Student: The target is L-2-amino-thiazoline-4-carboxylic acid hydrolase from an unclassified Treponema.

Target sequence: MANIVNVPSIKEEKIDLARMCIEHRATWMALTYEEMEKAGMDAEKITRAAVKRCGNIHGLGIKARCSDPSDVTVFNEVFLFEDGKKNFEINVTDVDKKHLNAEFHYCALVAAWQKLGLSKEKIELFCDIAMDGDRGIAESMGLKFELGDTISHGCATCKLEFRK

Starting nanobody, numbered sequentially along the chain: QVQLVESGGGLVQAGGSLRLSCAASGANIIVLFWTWFRQAPGKEREFVAAVERYGSSPTYLPSVKGRFTISRDNAKNTVYLQMSSLKPEDTAVYYCGGVLIDRDNIADSKLYWGQGTQVTVSS

Tutor: Every structure and effect here comes from a computer prediction of the interface, not from measurement.

Student: The first step mutates the binder with T59L in CDR2 and V99I and I101G in CDR3. T59 grazes target R65, V99 rests on target L60, and I101 has no steady partner. Would these mutations leave it binding any differently?

Tutor: Yes, more weakly, by prediction. The variant has no reliable placement, so contacts cannot say why. The starting design remains the current lead.

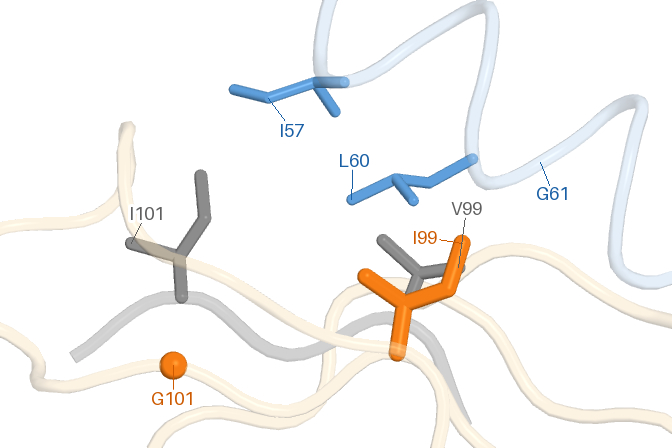
V99I and I101G near target I57, L60 and G61, with old side chains gray, new ones orange and target residues blue. Only one of the repeated predictions is pictured each time, with dashes for its possible hydrogen bonds; the text counts only contacts that most of the models share.

Student: In CDR3, A107 brushes target R53 and L111 sits against target A64. Do you think I101L, A107G and L111F push affinity up or down?

Tutor: Sharply down, as modelled, with no dependable pose. A rigid ring may fit poorly where leucine meets the target helix, though that mutation isn't isolated.

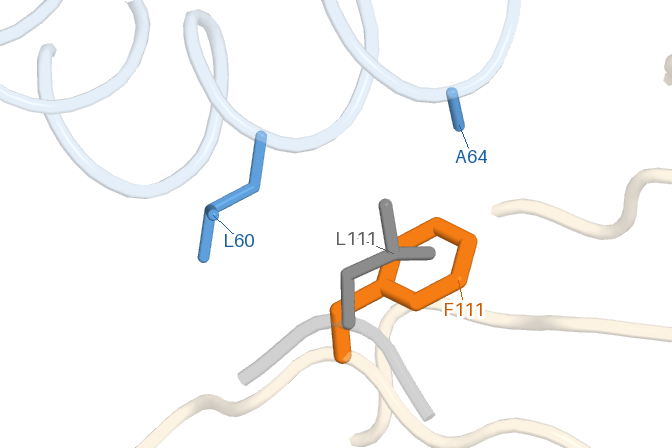
L111F beside target L60 and A64.

Student: Do V99L and I101F improve complementarity around V99's contact with target L60?

Tutor: No, predicted binding worsens greatly, and the placement is uncertain. Both side chains grow, so perhaps there is little room for extra bulk.

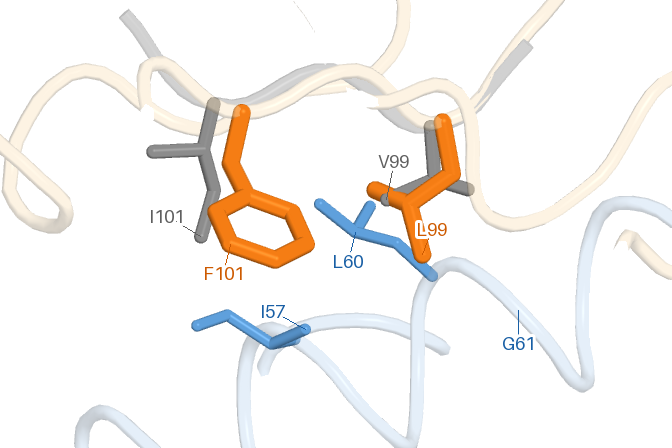
V99L and I101F with target I57, L60 and G61.

Student: Like V99, binder S109 and K110 reach target L60, though only lightly, and S109 also skims target I57. Would V99I, S109D and K110Q change binding?

Tutor: Yes, it is predicted to be far weaker, with no clear pose. Aspartate could be costly beside those hydrophobic residues, since burying a charge strips away its water.

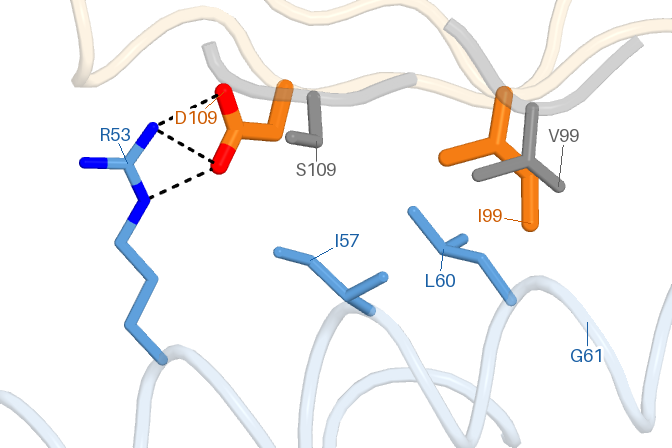
V99I and S109D near target R53, I57, L60 and G61.

Student: F33 in CDR1 lies against target A64 and R65, and binder L111 shares that alanine. What is your view of F33S with L111E: affinity up or down?

Tutor: Far down, in the prediction. No trustworthy arrangement emerges, plausibly because two hydrophobic contacts give way to polar groups at once.

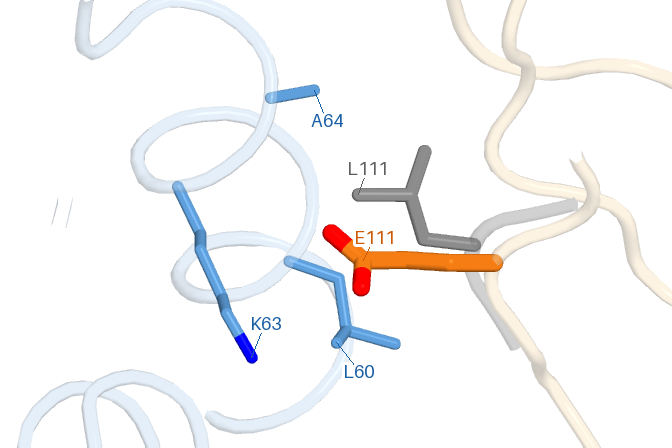
L111E beside target L60, K63 and A64.

Student: T35 in CDR1 touches target A64 and hydrogen-bonds to its backbone. Does T35L, with S109R at the lightly engaged serine, improve the fit?

Tutor: No, computed binding is much worse, and the pose is unresolved. Leucine lacks threonine's hydroxyl, so losing that hydrogen bond is one likely cost.

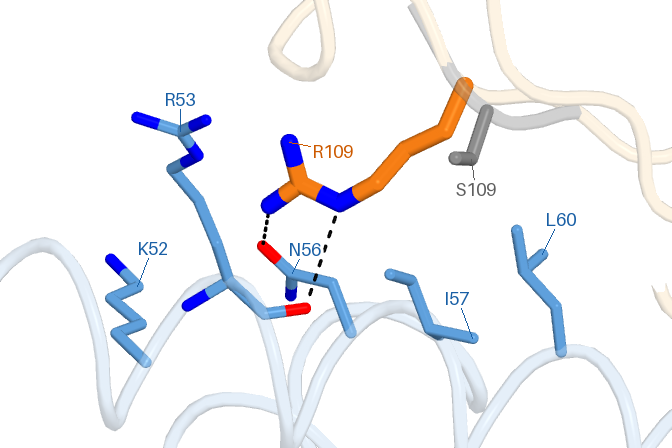
S109R among target R53, N56, I57 and L60.

Student: Would binding differ with T35I at that hydrogen-bonding position, plus L32F where CDR1 just reaches target I57?

Tutor: Yes, it is expected to be much weaker, again without a settled pose. Isoleucine keeps threonine's branching, which hints that shape cannot replace the hydroxyl, although L32F may contribute.

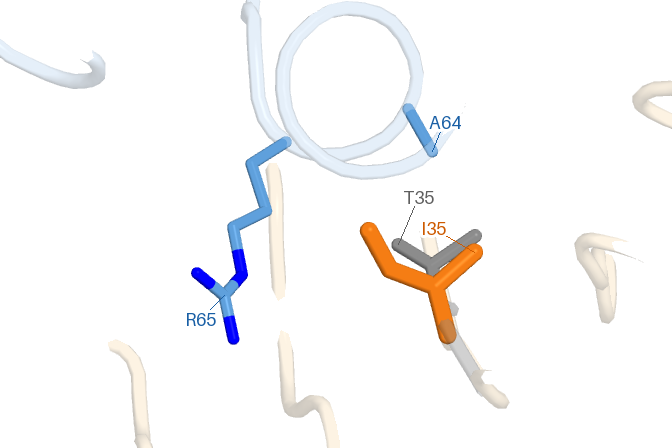
T35I beside target A64 and R65.

Student: V99Y replaces the valine on target L60, I101K a residue without a partner, and S109A the serine skimming target I57 and L60. Which way does affinity go?

Tutor: Steeply down, the prediction says. Tyrosine may be too large for the valine's place, but without a reliable pose that is conjecture.

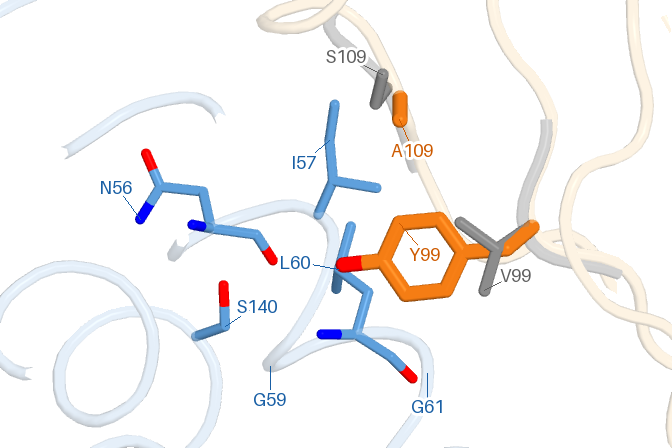
V99Y and S109A, overlaid on the earlier design's pose, near target I57, L60 and G61.

Student: Binder V99 and L111 meet target L60 and A64 respectively, while I106 in CDR3 grazes target R53. Do V99I, I106T and L111I improve complementarity?

Tutor: No, modelled binding worsens, with no placement firm enough to explain it. Every variant replacing V99 has lost ground, though always alongside other mutations.

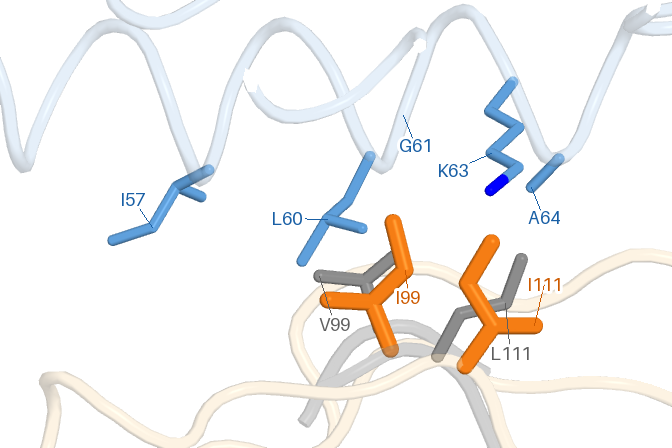
L111I and V99I with target I57, L60, K63 and A64.

Student: Neither Y54 in CDR2 nor I101 in CDR3 holds a steady target contact. Would Y54F and I101L make any difference?

Tutor: Yes, predicted binding is stronger, and this becomes the current lead. Neither new residue gains a steady partner, and binder F33 leaves target A64 and R65, so the contacts don't explain the gain.

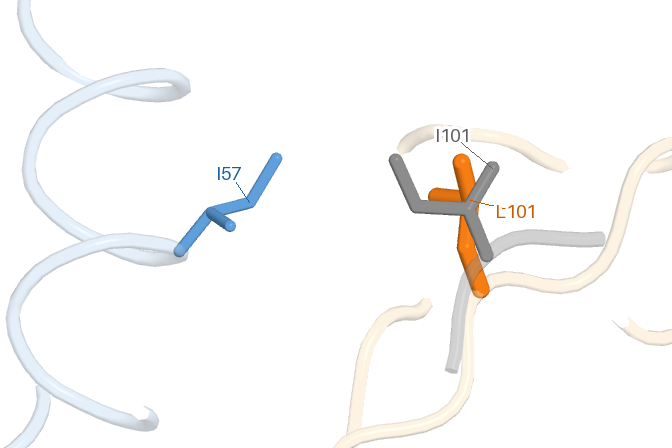
I101L near target I57.

Student: Binder F33 now rests on target G61, and S109 still skims target I57 and L60. Would you expect F33Y and S109F to raise or lower affinity?

Tutor: Lower it greatly, as computed, leaving no credible pose. The added hydroxyl or the new ring might crowd the target helix.

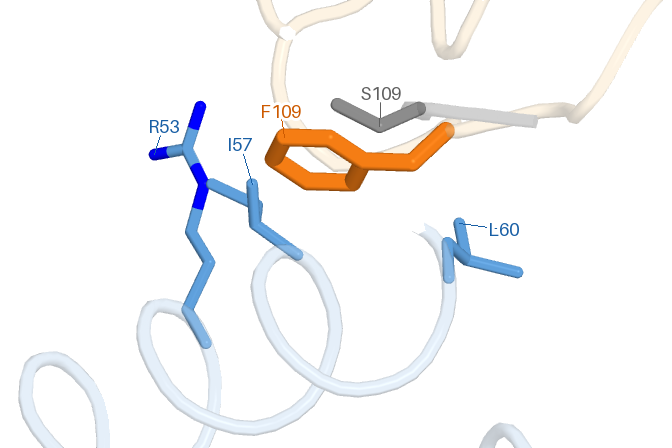
S109F beside target R53, I57 and L60.

Student: Binder I106 and A107 brush target R53, while L111 lies against target K63 and A64. Do I106R, A107G and L111T make a better fit?

Tutor: No, predicted binding worsens and the placement is uncertain. Threonine offers less hydrophobic surface than leucine, and the new arginine might repel the target's.

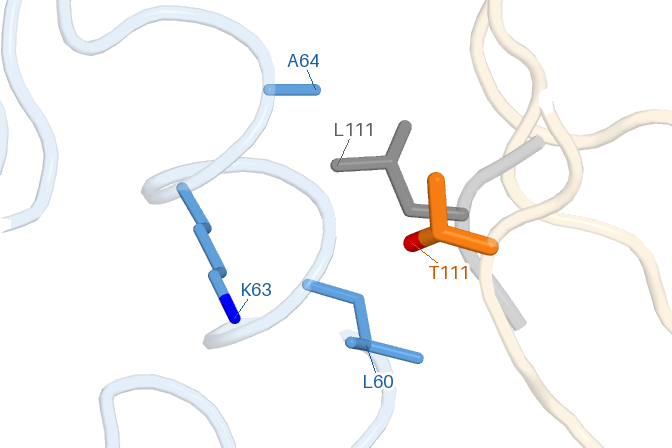
L111T with target L60, K63 and A64.

Student: The binder's own R53, in CDR2, has no steady partner. Would R53F alter binding when joined by F33D, at the contact with target G61, and S109V, by target I57 and L60?

Tutor: Yes, it is modelled as stronger, and all three enter the current lead. Binder F53 settles on target I57, and V109 on target I57 and L60, while D33 only grazes target G61. Binder F37 and E52 gain contact with target R65, E52 through a salt bridge. Covering hydrophobic surface and pairing charges probably both help, but no single mutation can take the credit.

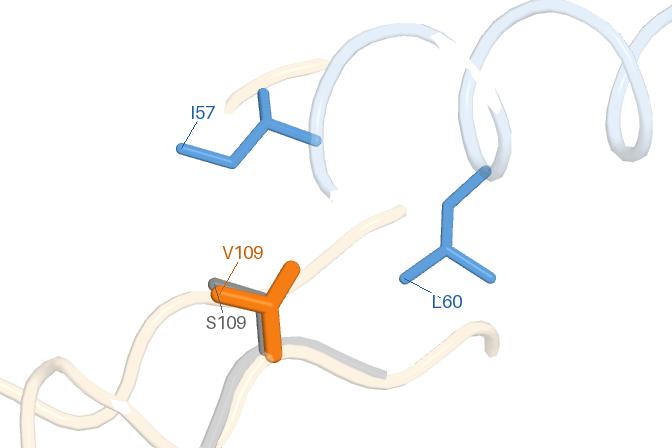
S109V beside target I57 and L60.

Student: Binder F54 now lies against target I57 and H58, and L111 still meets target K63 and A64. I'd welcome your opinion on whether F54P and L111F push affinity up or down.

Tutor: Far down, by prediction, with no dependable pose. Proline removes an aromatic contact and may distort CDR2. L111F also features in a second large loss, though never alone.

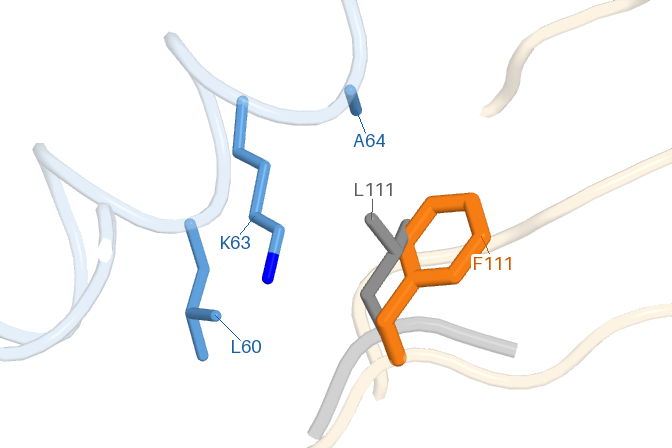
L111F near target L60, K63 and A64.

Student: In CDR2, E52 pairs with target R65, F53 covers target I57, and F54 meets target I57 and H58. Do E52L, F53G and F54Y improve complementarity?

Tutor: No, computed binding is much worse. L52 touches target R65 without a salt bridge, G53 has no steady contact, and Y54 merely brushes target H58. Binder L32 also loses target I57. Uncovering that isoleucine and breaking the charge pair are the likely costs.

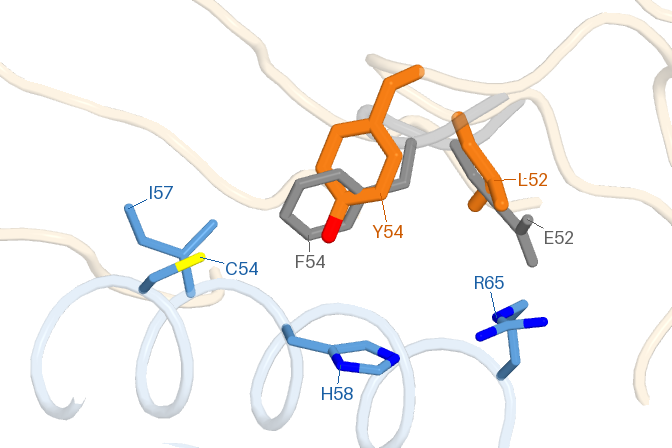
F54Y and E52L with target C54, I57, H58 and R65.

Student: In CDR3, D102 has no steady partner and I106 now leans on target R53. Would D102N and I106E leave binding any different from the current lead's?

Tutor: Yes, stronger in the prediction, so both are kept. N102 remains unengaged, while E106 makes a backbone hydrogen bond to target R53. A negative charge may suit the arginine's surroundings, though no salt bridge appears.

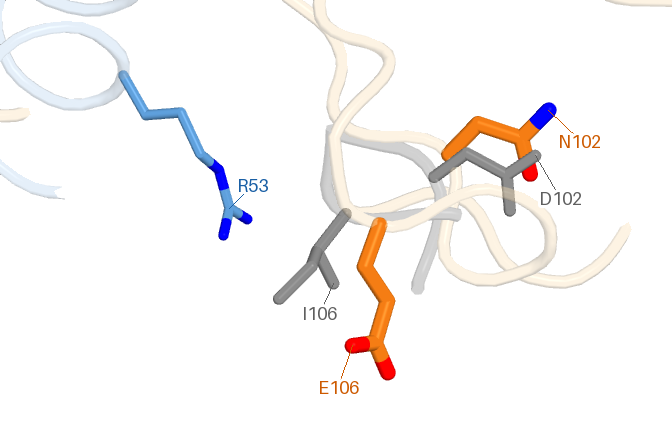
I106E and D102N near target R53.

Student: Binder L100 and N105 lack steady contacts, and V109 sits on target I57 and L60. Do L100V, N105D and V109L move affinity up or down?

Tutor: Up, as modelled, making this the current lead. V100 and D105 have no steady contacts either, but L109 reaches target N56 as well as I57 and L60. Its extra length may cover the helix better, although the other mutations could help shape the loop.

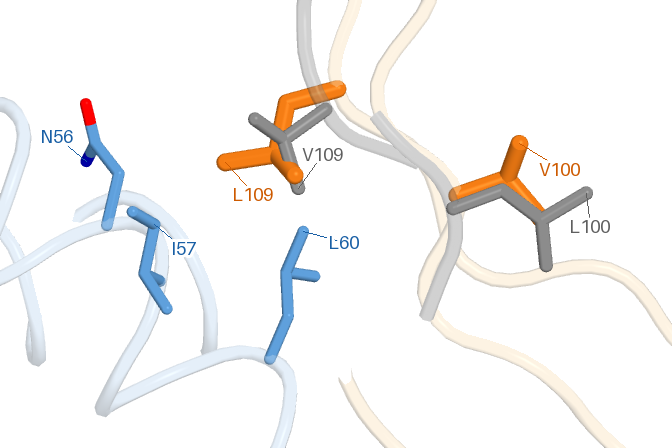
V109L and L100V with target N56, I57 and L60.

Student: Binder T35 hydrogen-bonds to target A64, F54 meets target I57 and H58, and L109 spans target N56, I57 and L60. Do T35M, F54Y and L109F improve the fit?

Tutor: No, predicted binding worsens greatly. M35 touches target A64 without the hydrogen bond, Y54 only grazes target C54, and F109 keeps just target I57. Binder W113 gains target A64, but binder F37, A50 and F53 lose target S67, R65 and I57 respectively. Such scattered losses suggest that the whole binder shifts.

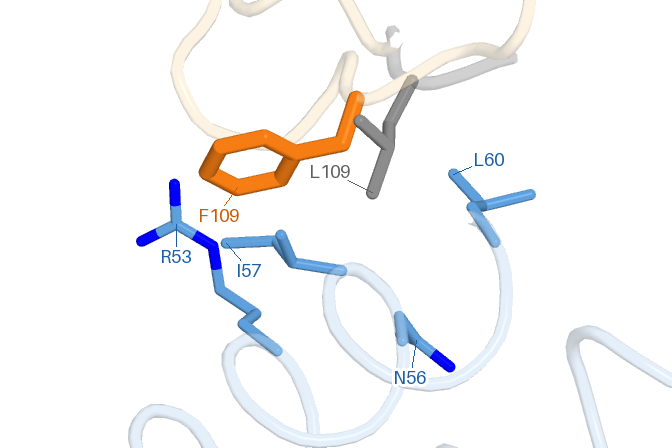
L109F beside target R53, N56, I57 and L60.

Student: Which design comes out best overall?

Tutor: The one from step 17, carrying F33D, R53F, Y54F, L100V, I101L, D102N, N105D, I106E and S109L relative to the start. It is predicted to bind far better than the starting design, with a confidently modelled interface.

Its sequence is: QVQLVESGGGLVQAGGSLRLSCAASGANIIVLDWTWFRQAPGKEREFVAAVEFFGSSPTYLPSVKGRFTISRDNAKNTVYLQMSSLKPEDTAVYYCGGVVLNRDDEADLKLYWGQGTQVTVSS

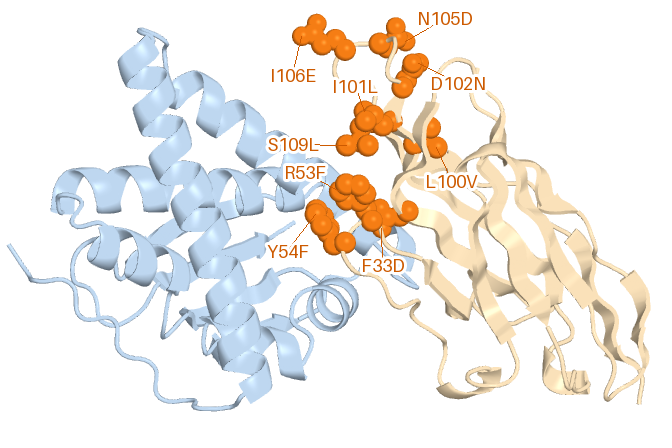
The whole final complex, with the target pale blue, the binder pale orange and side chains that differ from the start as orange spheres.

Student: What does this target want from a binder?

Tutor: The predictions favor hydrophobic cover along the target helix. Binder L32, F53 and F54 gather on target I57, V99 sits on target L60, and L109 spans both. Valine and leucine at binder position 109 accompany gains, whereas alanine, phenylalanine and charged residues accompany losses. Leucine is also favored at binder position 111, against target K63 and A64.

Toward the end of the helix, they favor specific polar partners: binder T35 for the backbone of target A64, and an acidic E52 for target R65. Binder F37, F47, A50 and T59 surround that arginine. In the framework, F37 also meets target loop residues C66 and S67, and R45 hydrogen-bonds to the backbone of target C66.

Because the mutations come in groups, these preferences are inferences. Within that limit, the predictions argue against removing the binder's hydroxyl at 35 or charge at 52, replacing its phenylalanines at 53 and 54, or putting aromatic bulk at 99, 109 or 111.